Substitutions in a minibinder facing a META domain protein

The target is a META domain protein from Prevotellaceae, and the chain used here may be only one domain of it. Its partner is a 66-residue minibinder.

Target sequence: MKKVFVALCMTGLVAAVTSCKTSNNAATSTSELNGEWKITEVNGQNITKTKNPNEAFIGFDVAKKSMYGSTSCNRFFGELNADANKGTISFGNVGITRMMCEDIKTEEQVLKAVNETKSYELKGGKKLTLKSADGKVLMTLQKRSK

Starting binder sequence: GPEEELAKKLSESELRAFRQAVNFIKDAPPGEVFYVDKKSFPEKNHEAVEEFFEKKYKVRFRIVDL

Co-folded model of the target and the binder:
């Protein structure tokens, strides 16, 4: 009497066996974007010393094509549009909360950079750079470990 | 229900933006204020969308030029 462990088959198929063959020209994918990225710099300026109450970050849910985050003050959300083959990324349908901010400048800089982002570069899976249409670095981000 | 009735009035792109906002706002505390870019709702369903979020989720929801 064989019990069918469908979960084992799903785990084996999903987990990674196909991923182990990525070295022979794996399709470029946006999976490395998935997760949360702390914003450390905006327009070359370190923003981690802001008086605002929250860590500035952007999170990506690649499967749902969504993005979310914090400007350090307000929370925002939007649509994630990314193409790993071209290195392009943009955020659409943006919404944001509207609470008062002690450091309005930092919030405005982050939101403007979010709206202007058109491309990205990843280094080592842990450093993300977001750029404008003309290649100007808008934001530098570090992958959050958890 | 009210969500389904409103969804029938929205274009496909508006519906995606609407459902995205629902997912983000459904757990917000009452009285929280949200601004959403008017480009998300180009078909001028603004008042109906704003009213839905205010009645259903007790938030203040505005479609504005971001």
């Amino acid at each position: 009497m064989k019990k069918v462990f469908v979960a084992l088959c799903m785990t084996g198929l999903v987990a990674a066996v196909t991923s182990c063959k990525t070295s022979n020209n794996a399709a470029t994918s946006t999976s490395e974007l998935n997760g949360e990225w702390k914003i450390t710099e905006v327009n070359g300026q370190n923003i981690t010393k802001t008086k605002n109450p929250n860590e500035a970050f952007i999170g990506f849910d690649v499967a749902k094509k969504s993005m979310y985050g914090s400007t350090s003050c307000n929370r925002f959300f939007g649509e994630l549009n990314a193409d790993a083959n071209k290195g392009t990324i943009s955020f659409g349908n943006v919404g944001i909360t509207r609470m008062m901010c002690e450091d309005i400048k930092t919030e405005e800089q982050v939101l403007k950079a979010v709206n202007e982002t058109k491309s990205y570069e990843l280094k080592g899976g842990k450093k993300l750079t977001l750029k404008s249409a003309d290649g100007k670095v808008l934001m530098t981000l570090q992958k959050r470990s958890k | 229900g009210p969500e389904e009735e409103l969804a029938k009035k929205l274009s496909e792109s508006e519906l995606r933006a609407f459902r995205q906002a629902v997912n983000f706002i459904k757990d917000a505390p009452p009285g929280e204020v949200f601004y959403v870019d008017k480009k998300s709702f180009p078909e001028k369903n603004h008042e109906a969308v704003e009213e839905f979020f205010e009645k259903k989720y007790k938030v203040r929801f505005r479609i504005v030029d971001l």

The site on the target is mostly strand: Lys65, Ser66, Tyr68, Arg75 to Glu79, Asn81, and Val94 to Thr97. Leu80, Asn93 and Arg98 add loop surface. It mixes greasy residues, such as Phe77, Val94 and Ile96, with charged ones, such as Arg75, Glu79 and Arg98. The binder faces it with helix 2, strand 1 and the loops on either side of that strand. Binder residues Val33, Tyr35 and Asp37 pair backbone to backbone with target residues Arg98, Ile96 and Val94.

Every structure and every ranking below is computed, not measured, so whether any of these designs binds is unknown. Each mutant is compared with the parent, the best-ranked design so far, and replaces it only by ranking higher.

1. What happens when three binder residues change together: Arg16 to Lys in helix 2, Glu32 to Asp in the loop before strand 1, and Asp37 to Gly in the strand? The mutant ranks far lower, and the parent stays. In the parent, Arg16 only grazes the target's Glu79, Glu32 forms a salt bridge with Arg75 and rests against Thr97, and Asp37 bonds through its backbone to Val94. The model finds no trustworthy pose for the mutant, so its contacts cannot be read, nor the blame divided.

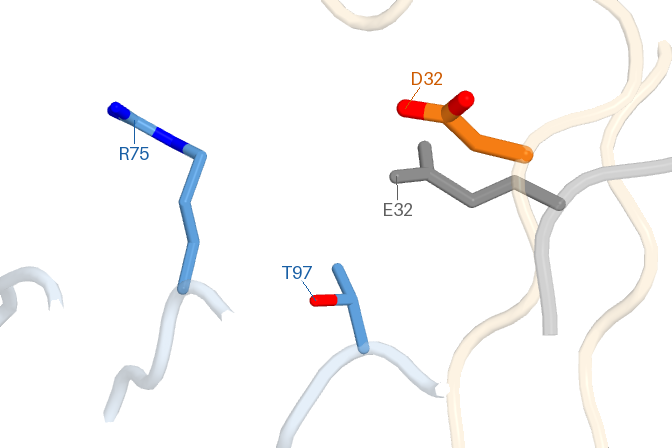
Binder Glu32 to Asp near target Arg75 and Thr97, with the old side chain gray, the new one orange and the target blue. In every panel, a dashed line is a polar contact in that particular model; only those that persist from model to model count as bonds in the text.

2. How does the parent respond to Tyr35 to Ser in strand 1, paired with Glu47 to Lys in helix 3? The modelled interface improves, and both substitutions carry forward. Ser35 keeps the backbone bond to the target's Ile96 and the contact with Arg98, and adds a hydrogen bond to Arg98. Position 47 has no steady target contact before or after. Elsewhere, the binder's Leu66 gains Val94, while Gln20 loses a hydrogen bond to the backbone of Gly78. A small polar side chain probably suits the spot beside charged Arg98, though the pair is not separated here.

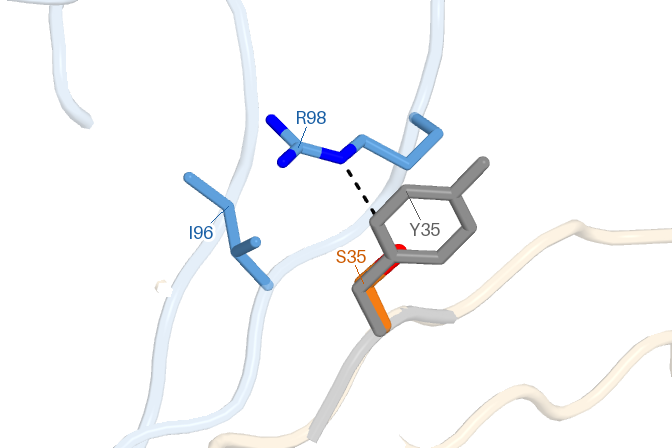
Binder Tyr35 to Ser beside target Ile96 and Arg98.

3. Glu and Asp carry the same charge, so does it matter which one sits at binder position 32, in the loop before strand 1? Glu32 to Asp, made alone, is predicted to be harmful, and the parent keeps Glu. The parent's Glu32 holds a salt bridge with the target's Arg75 and touches Thr97; Asp32 keeps no steady contact with the target. The likely reason is length: Asp is one carbon shorter and seems not to reach.

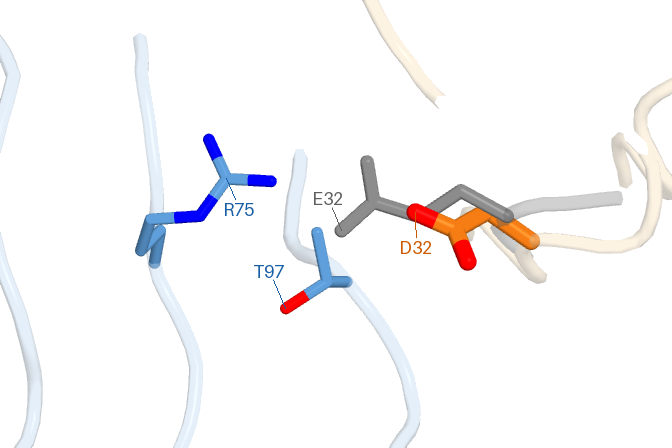
Binder Glu32 to Asp, with target Arg75 and Thr97 drawn.

4. Can strand 1 take two polar, uncharged residues side by side, with Val36 to Thr and Asp37 to Asn? Predicted binding is much weaker, and neither substitution is kept. In the parent, Val36 rests against the target's Gly95. Thr36 instead makes a hydrogen bond to the backbone of Val94, and Asn37 preserves the backbone bond that Asp37 makes to the same residue. The binder's Leu66 loses its contact with Val94. That is a small loss for so large a drop, so the contacts leave most of it unexplained.

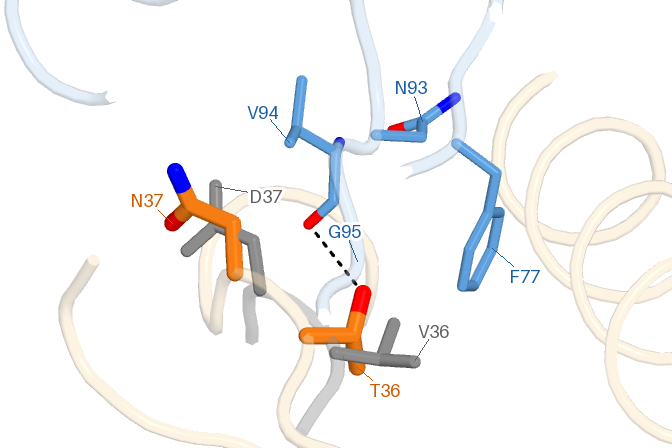
Binder Val36 to Thr and Asp37 to Asn, near target Phe77, Asn93, Val94 and Gly95.

5. What if Ala21, in the middle of helix 2, becomes Arg? The modelled interface deteriorates badly, and Ala21 remains in the parent. There, this small residue lies against the target's Phe77. With Arg, the model no longer settles on a dependable pose, so no new contacts can be described. A long, charged side chain is probably a poor match for a tight place beside an aromatic ring.

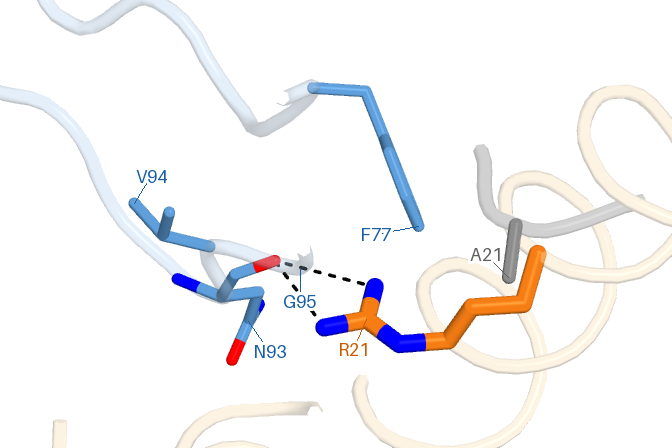
Binder Ala21 to Arg, facing target Phe77, Asn93, Val94 and Gly95.

6. Consider three substitutions at the edges of the interface: Ala17 to Ser in helix 2, Glu32 to Trp in the loop before strand 1, and Ser40 to Asn in the loop after it. How does the mutant fare? It ranks far below the parent, which is unchanged. The parent's Ala17 and Ser40 both touch the target's Asn93, Ser40 with a hydrogen bond as well, and Glu32 pairs with Arg75. The mutant's pose is too uncertain to read. Trp has no charge to offer Arg75, which may contribute, but the three effects cannot be told apart.

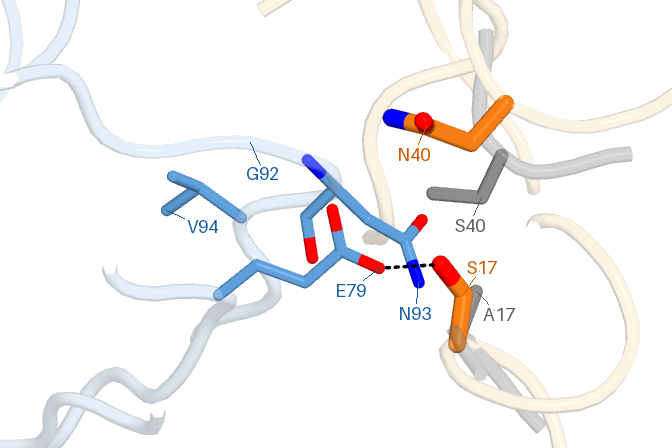
Binder Ala17 to Ser and Ser40 to Asn, around target Glu79, Gly92, Asn93 and Val94.

7. Now the same two edge positions change differently, with Ala17 to Phe and Ser40 to Ala, joined by Val33 to Glu in strand 1. Which way does the ranking move? Upward: the modelled interaction gets stronger, and all three substitutions enter the parent. Phe17 reaches the target's Phe77 and Val94 as well as Asn93, the only one Ala17 touched. Glu33 retains the backbone bond and contact with Arg98. Ala40 gives up the hydrogen bond to Asn93 but still touches it. The binder's Gln20 gains Ser66 and Phe24 gains Thr97, while Glu32 loses Thr97 and Leu66 loses Val94. The larger greasy surface of Phe17 is a plausible source of the gain, though the trio does not prove it.

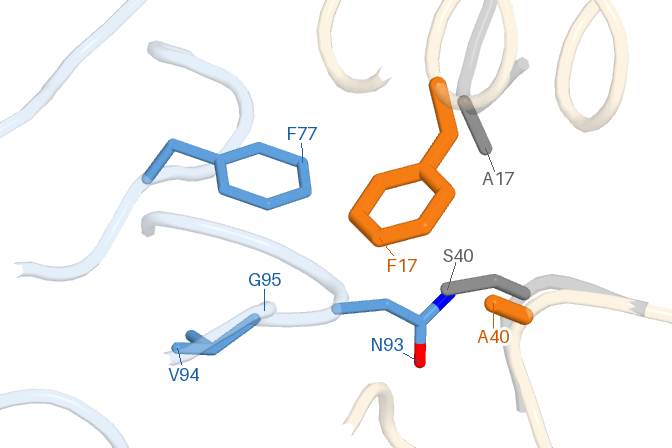
Binder Ala17 to Phe and Ser40 to Ala, near target Phe77, Asn93, Val94 and Gly95.

8. Suppose helix 2 takes Arg16 to Glu and Phe24 to Val, while the loop after strand 1 takes Ala40 to Leu. Does the pose hold? It shifts, and the mutant ranks far lower, so the parent stands. Arg16 had paired with the target's Glu79; Glu16 turns to Lys64 and Ser66 but lies close to Asp61, which has the same charge. Phe24 had covered Arg75, Phe76, Phe77 and Thr97, whereas Val24 meets only Arg75. Leu40 gains Phe77, Glu79 and Val94, yet Phe17 loses Asn93 and Val94. The smaller Val24 likely leaves greasy surface uncovered, but the three changes are not separable.

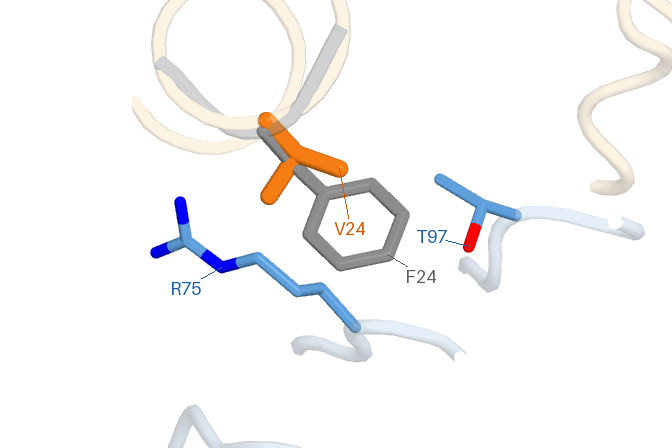
Binder Phe24 to Val near target Arg75 and Thr97, with the old binder laid onto the new pose.

9. Does strand 1 prefer a greasy residue at position 33? The mutant carries Glu33 to Leu, along with Val64 to Phe in strand 2. It is predicted to be harmful, and the parent keeps Glu33 and Val64. Leu33 makes the same recorded contacts as Glu33, a backbone bond to the target's Arg98 and a touch against it, and position 64 has no steady contact either way. The contacts therefore do not explain the drop. Losing a negative charge near Arg98 may matter.

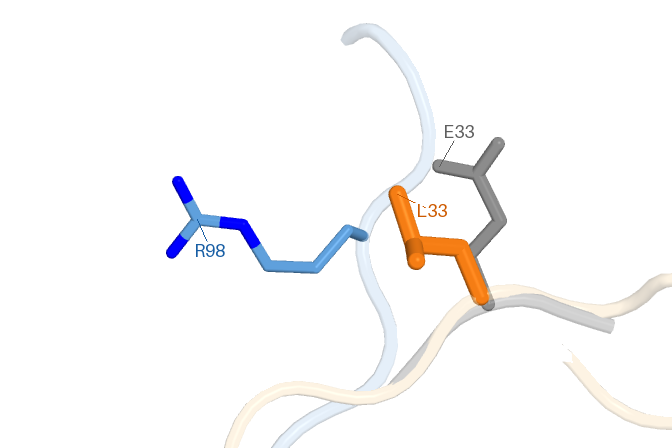
Binder Glu33 to Leu beside target Arg98.

10. Val36 to Ile, at the centre of strand 1, adds just one carbon; is that change felt? Yes: the mutant ranks lower, and Val36 stays. The parent's Val36 only grazes the target's Phe77, Val94 and Gly95, while Ile36 presses more firmly on Phe77. More contact with a greasy neighbor does not bring a better prediction here, and the contact record does not say why.

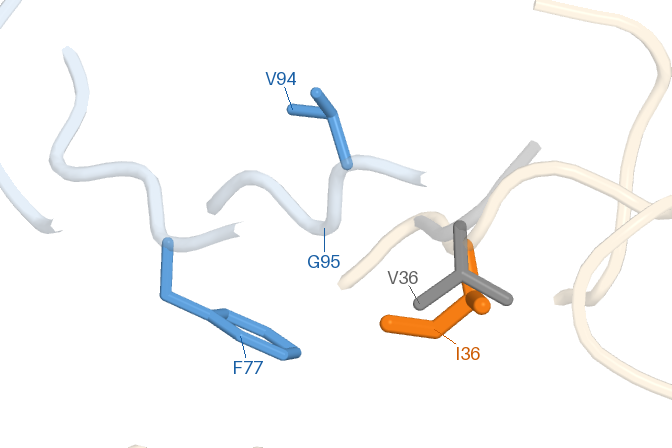
Binder Val36 to Ile, with target Phe77, Val94 and Gly95.

11. Gln20, on helix 2, makes a hydrogen bond to the target; what follows if it becomes Ile, which cannot? Predicted binding is stronger, and Ile20 joins the parent. The bond lost is the one to the backbone of Lys65. Ile20 still lies against Ser66 and Glu79 and adds Gly78. Nearby, the binder's Arg16 picks up hydrogen bonds to Asn81 and to the backbones of Lys65 and Leu80, while Phe24 lets go of Thr97. Because this substitution is made alone, the gain belongs to it, perhaps partly through the new bonds of Arg16.

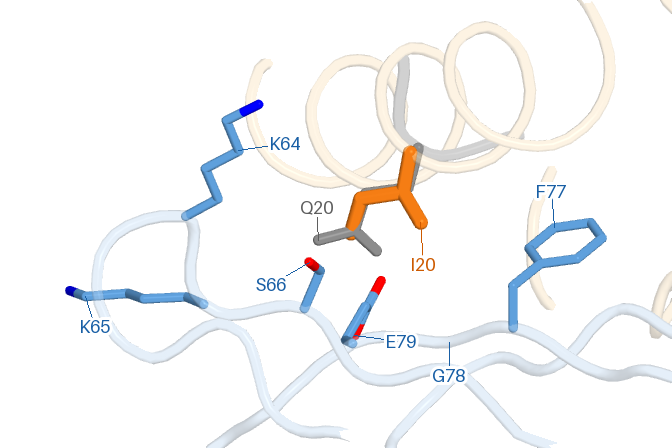
Binder Gln20 to Ile, among target Lys64, Lys65, Ser66, Phe77, Gly78 and Glu79.

12. What do changes away from the interface do, such as Asn45 to His and His46 to Gln in helix 3? They are predicted to be harmless: the ranking is about the same, and the parent is kept. Neither position has a steady target contact before or after. Arg16 of the binder gains a salt bridge with the target's Glu79, with no visible benefit to the ranking.

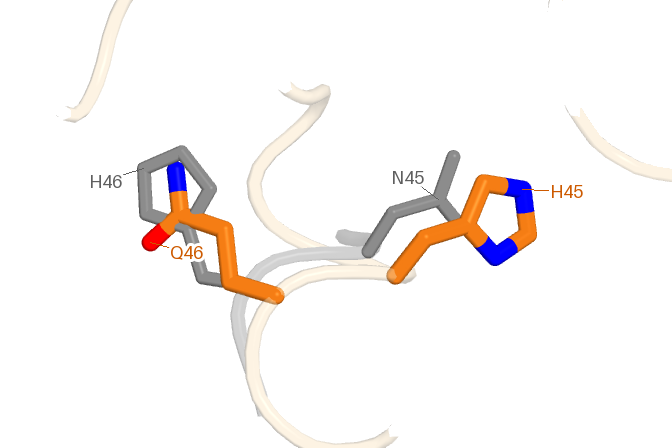
Binder Asn45 to His and His46 to Gln, with no target residue close enough to be drawn.

13. Can a new charge pair help? Asn23 to Asp, on helix 2, puts a negative charge where the parent has no steady contact. The modelled interface stays about level, and Asn23 remains. Asp23 does form a salt bridge with the target's Lys64. Such a pair, probably near the edge and open to water, may add little.

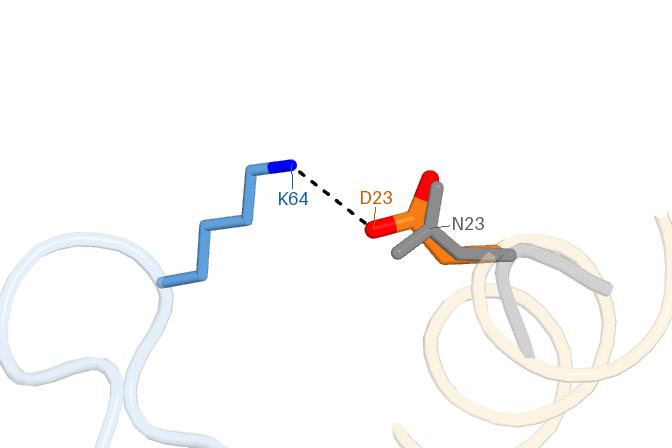
Binder Asn23 to Asp near target Lys64.

14. How does the parent take Ala21 to Phe in helix 2, Ser35 to Thr in strand 1 and Lys39 to Met in the loop that follows? Poorly: the modelled interface deteriorates by a wide margin, and none is kept. Phe21 holds on to the target's Phe77 and adds Gly95. Thr35 keeps the backbone bond to Ile96 and gains a hydrogen bond to Arg98; Met39, like Lys39, just brushes Asn93. But the binder's Phe17 loses Phe77 and Val94, and Arg16 loses the backbone of Leu80. Bulky Phe21 may be crowding Phe17, although the trio leaves this open.

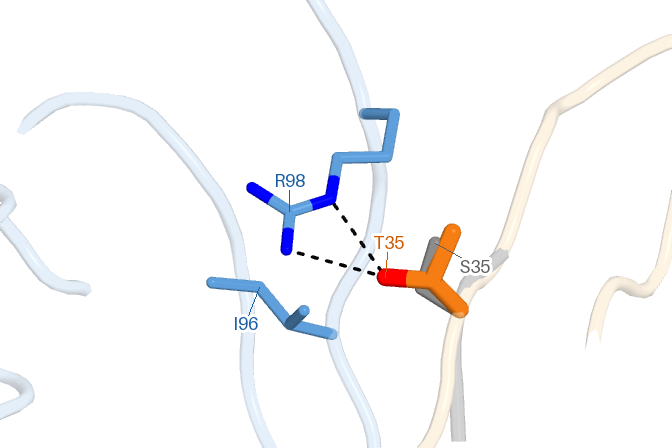
Binder Ser35 to Thr beside target Ile96 and Arg98.

15. What if three acids arrive at once, with Asn23 to Asp in helix 2, Pro30 to Glu in the loop before strand 1, and Ser35 to Glu in the strand? The ranking hardly moves, and the parent is unchanged. Asp23 again pairs with the target's Lys64, and Glu30 finds no steady partner. Glu35 keeps the backbone bond to Ile96 and adds a salt bridge to Arg98. Opposite charges suit each other at both places, yet no net gain is predicted.

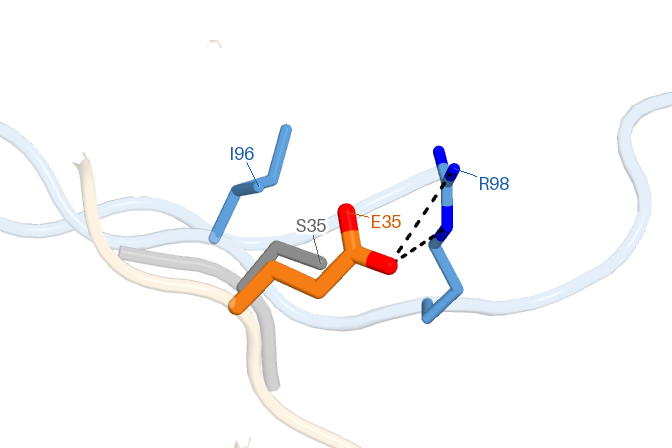
Binder Ser35 to Glu near target Ile96 and Arg98.

16. Finally, can the greasy patch be refitted with Phe17 to Tyr and Ala21 to Leu in helix 2, and Phe34 to Trp in strand 1? The mutant ranks far lower, and the parent stands. Tyr17 gains a hydrogen bond to the backbone of the target's Asn93 but loses Phe77 and Val94. Leu21 still touches Phe77, and Trp34 adds Arg75 and Phe77 to Thr97. The binder's Arg16 loses its contact with Glu79 and its bonds to Asn81 and the backbone of Leu80. Added bulk may disturb a close fit, but no one substitution can be blamed.

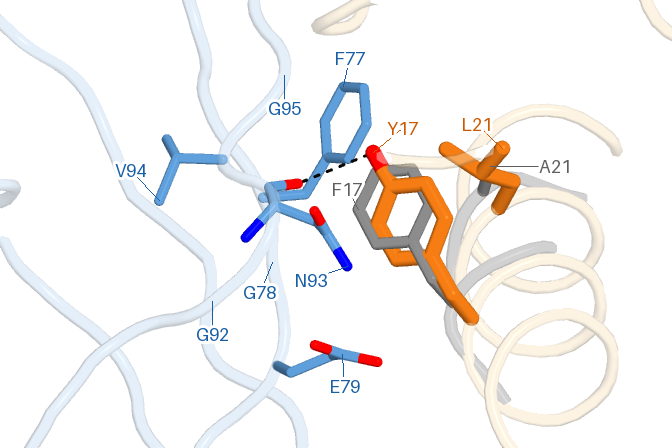
Binder Phe17 to Tyr and Ala21 to Leu, with target Phe77, Gly78, Glu79, Gly92, Asn93, Val94 and Gly95.

The best-ranked design is thus the parent carrying Ala17 to Phe, Gln20 to Ile, Val33 to Glu, Tyr35 to Ser, Ser40 to Ala and Glu47 to Lys. It ranks far above the starting binder, and its modelled pose is confident.

Final binder sequence: GPEEELAKKLSESELRFFRIAVNFIKDAPPGEEFSVDKKAFPEKNHKAVEEFFEKKYKVRFRIVDL

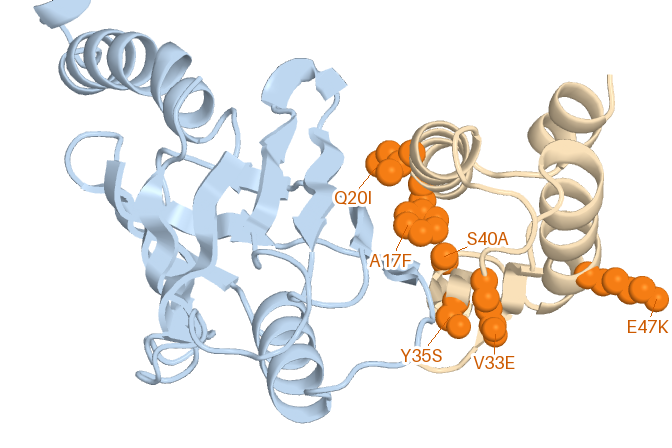
The whole final complex, with the target pale blue, the binder pale orange and the side chains that differ from the start as orange spheres.

What does this target want from a binder? The predictions favor a greasy helix face against Phe77 and its neighbors: Phe at 17, Ile at 20 and Phe at 24, with small Ala at 21. The evidence is firmest for Ile20 and against Arg21, each tested alone; Leu21 and Phe21 fail only in company, as do Tyr17 and Val24. Arg16 is worth keeping for its bonds around Lys65, Leu80 and Asn81, though its replacements were never tested singly. At 32, the predictions favor a Glu long enough to pair with Arg75, and Asp falls short. Strand 1 should keep its backbone pairing with Val94, Ile96 and Arg98, but pairing alone is not enough. Val36 is preferred to Ile, and Asp37 is the safer choice, since Gly and Asn appear only in mutants that rank far lower. Beside Arg98, Ser or Glu serves at 35, and Glu looks better than Leu at 33, with some doubt because other changes came along. Ala suits 40, next to Asn93. What to avoid is bulk or charge at 21, a shortened acid at 32, and the assumption that every added contact helps.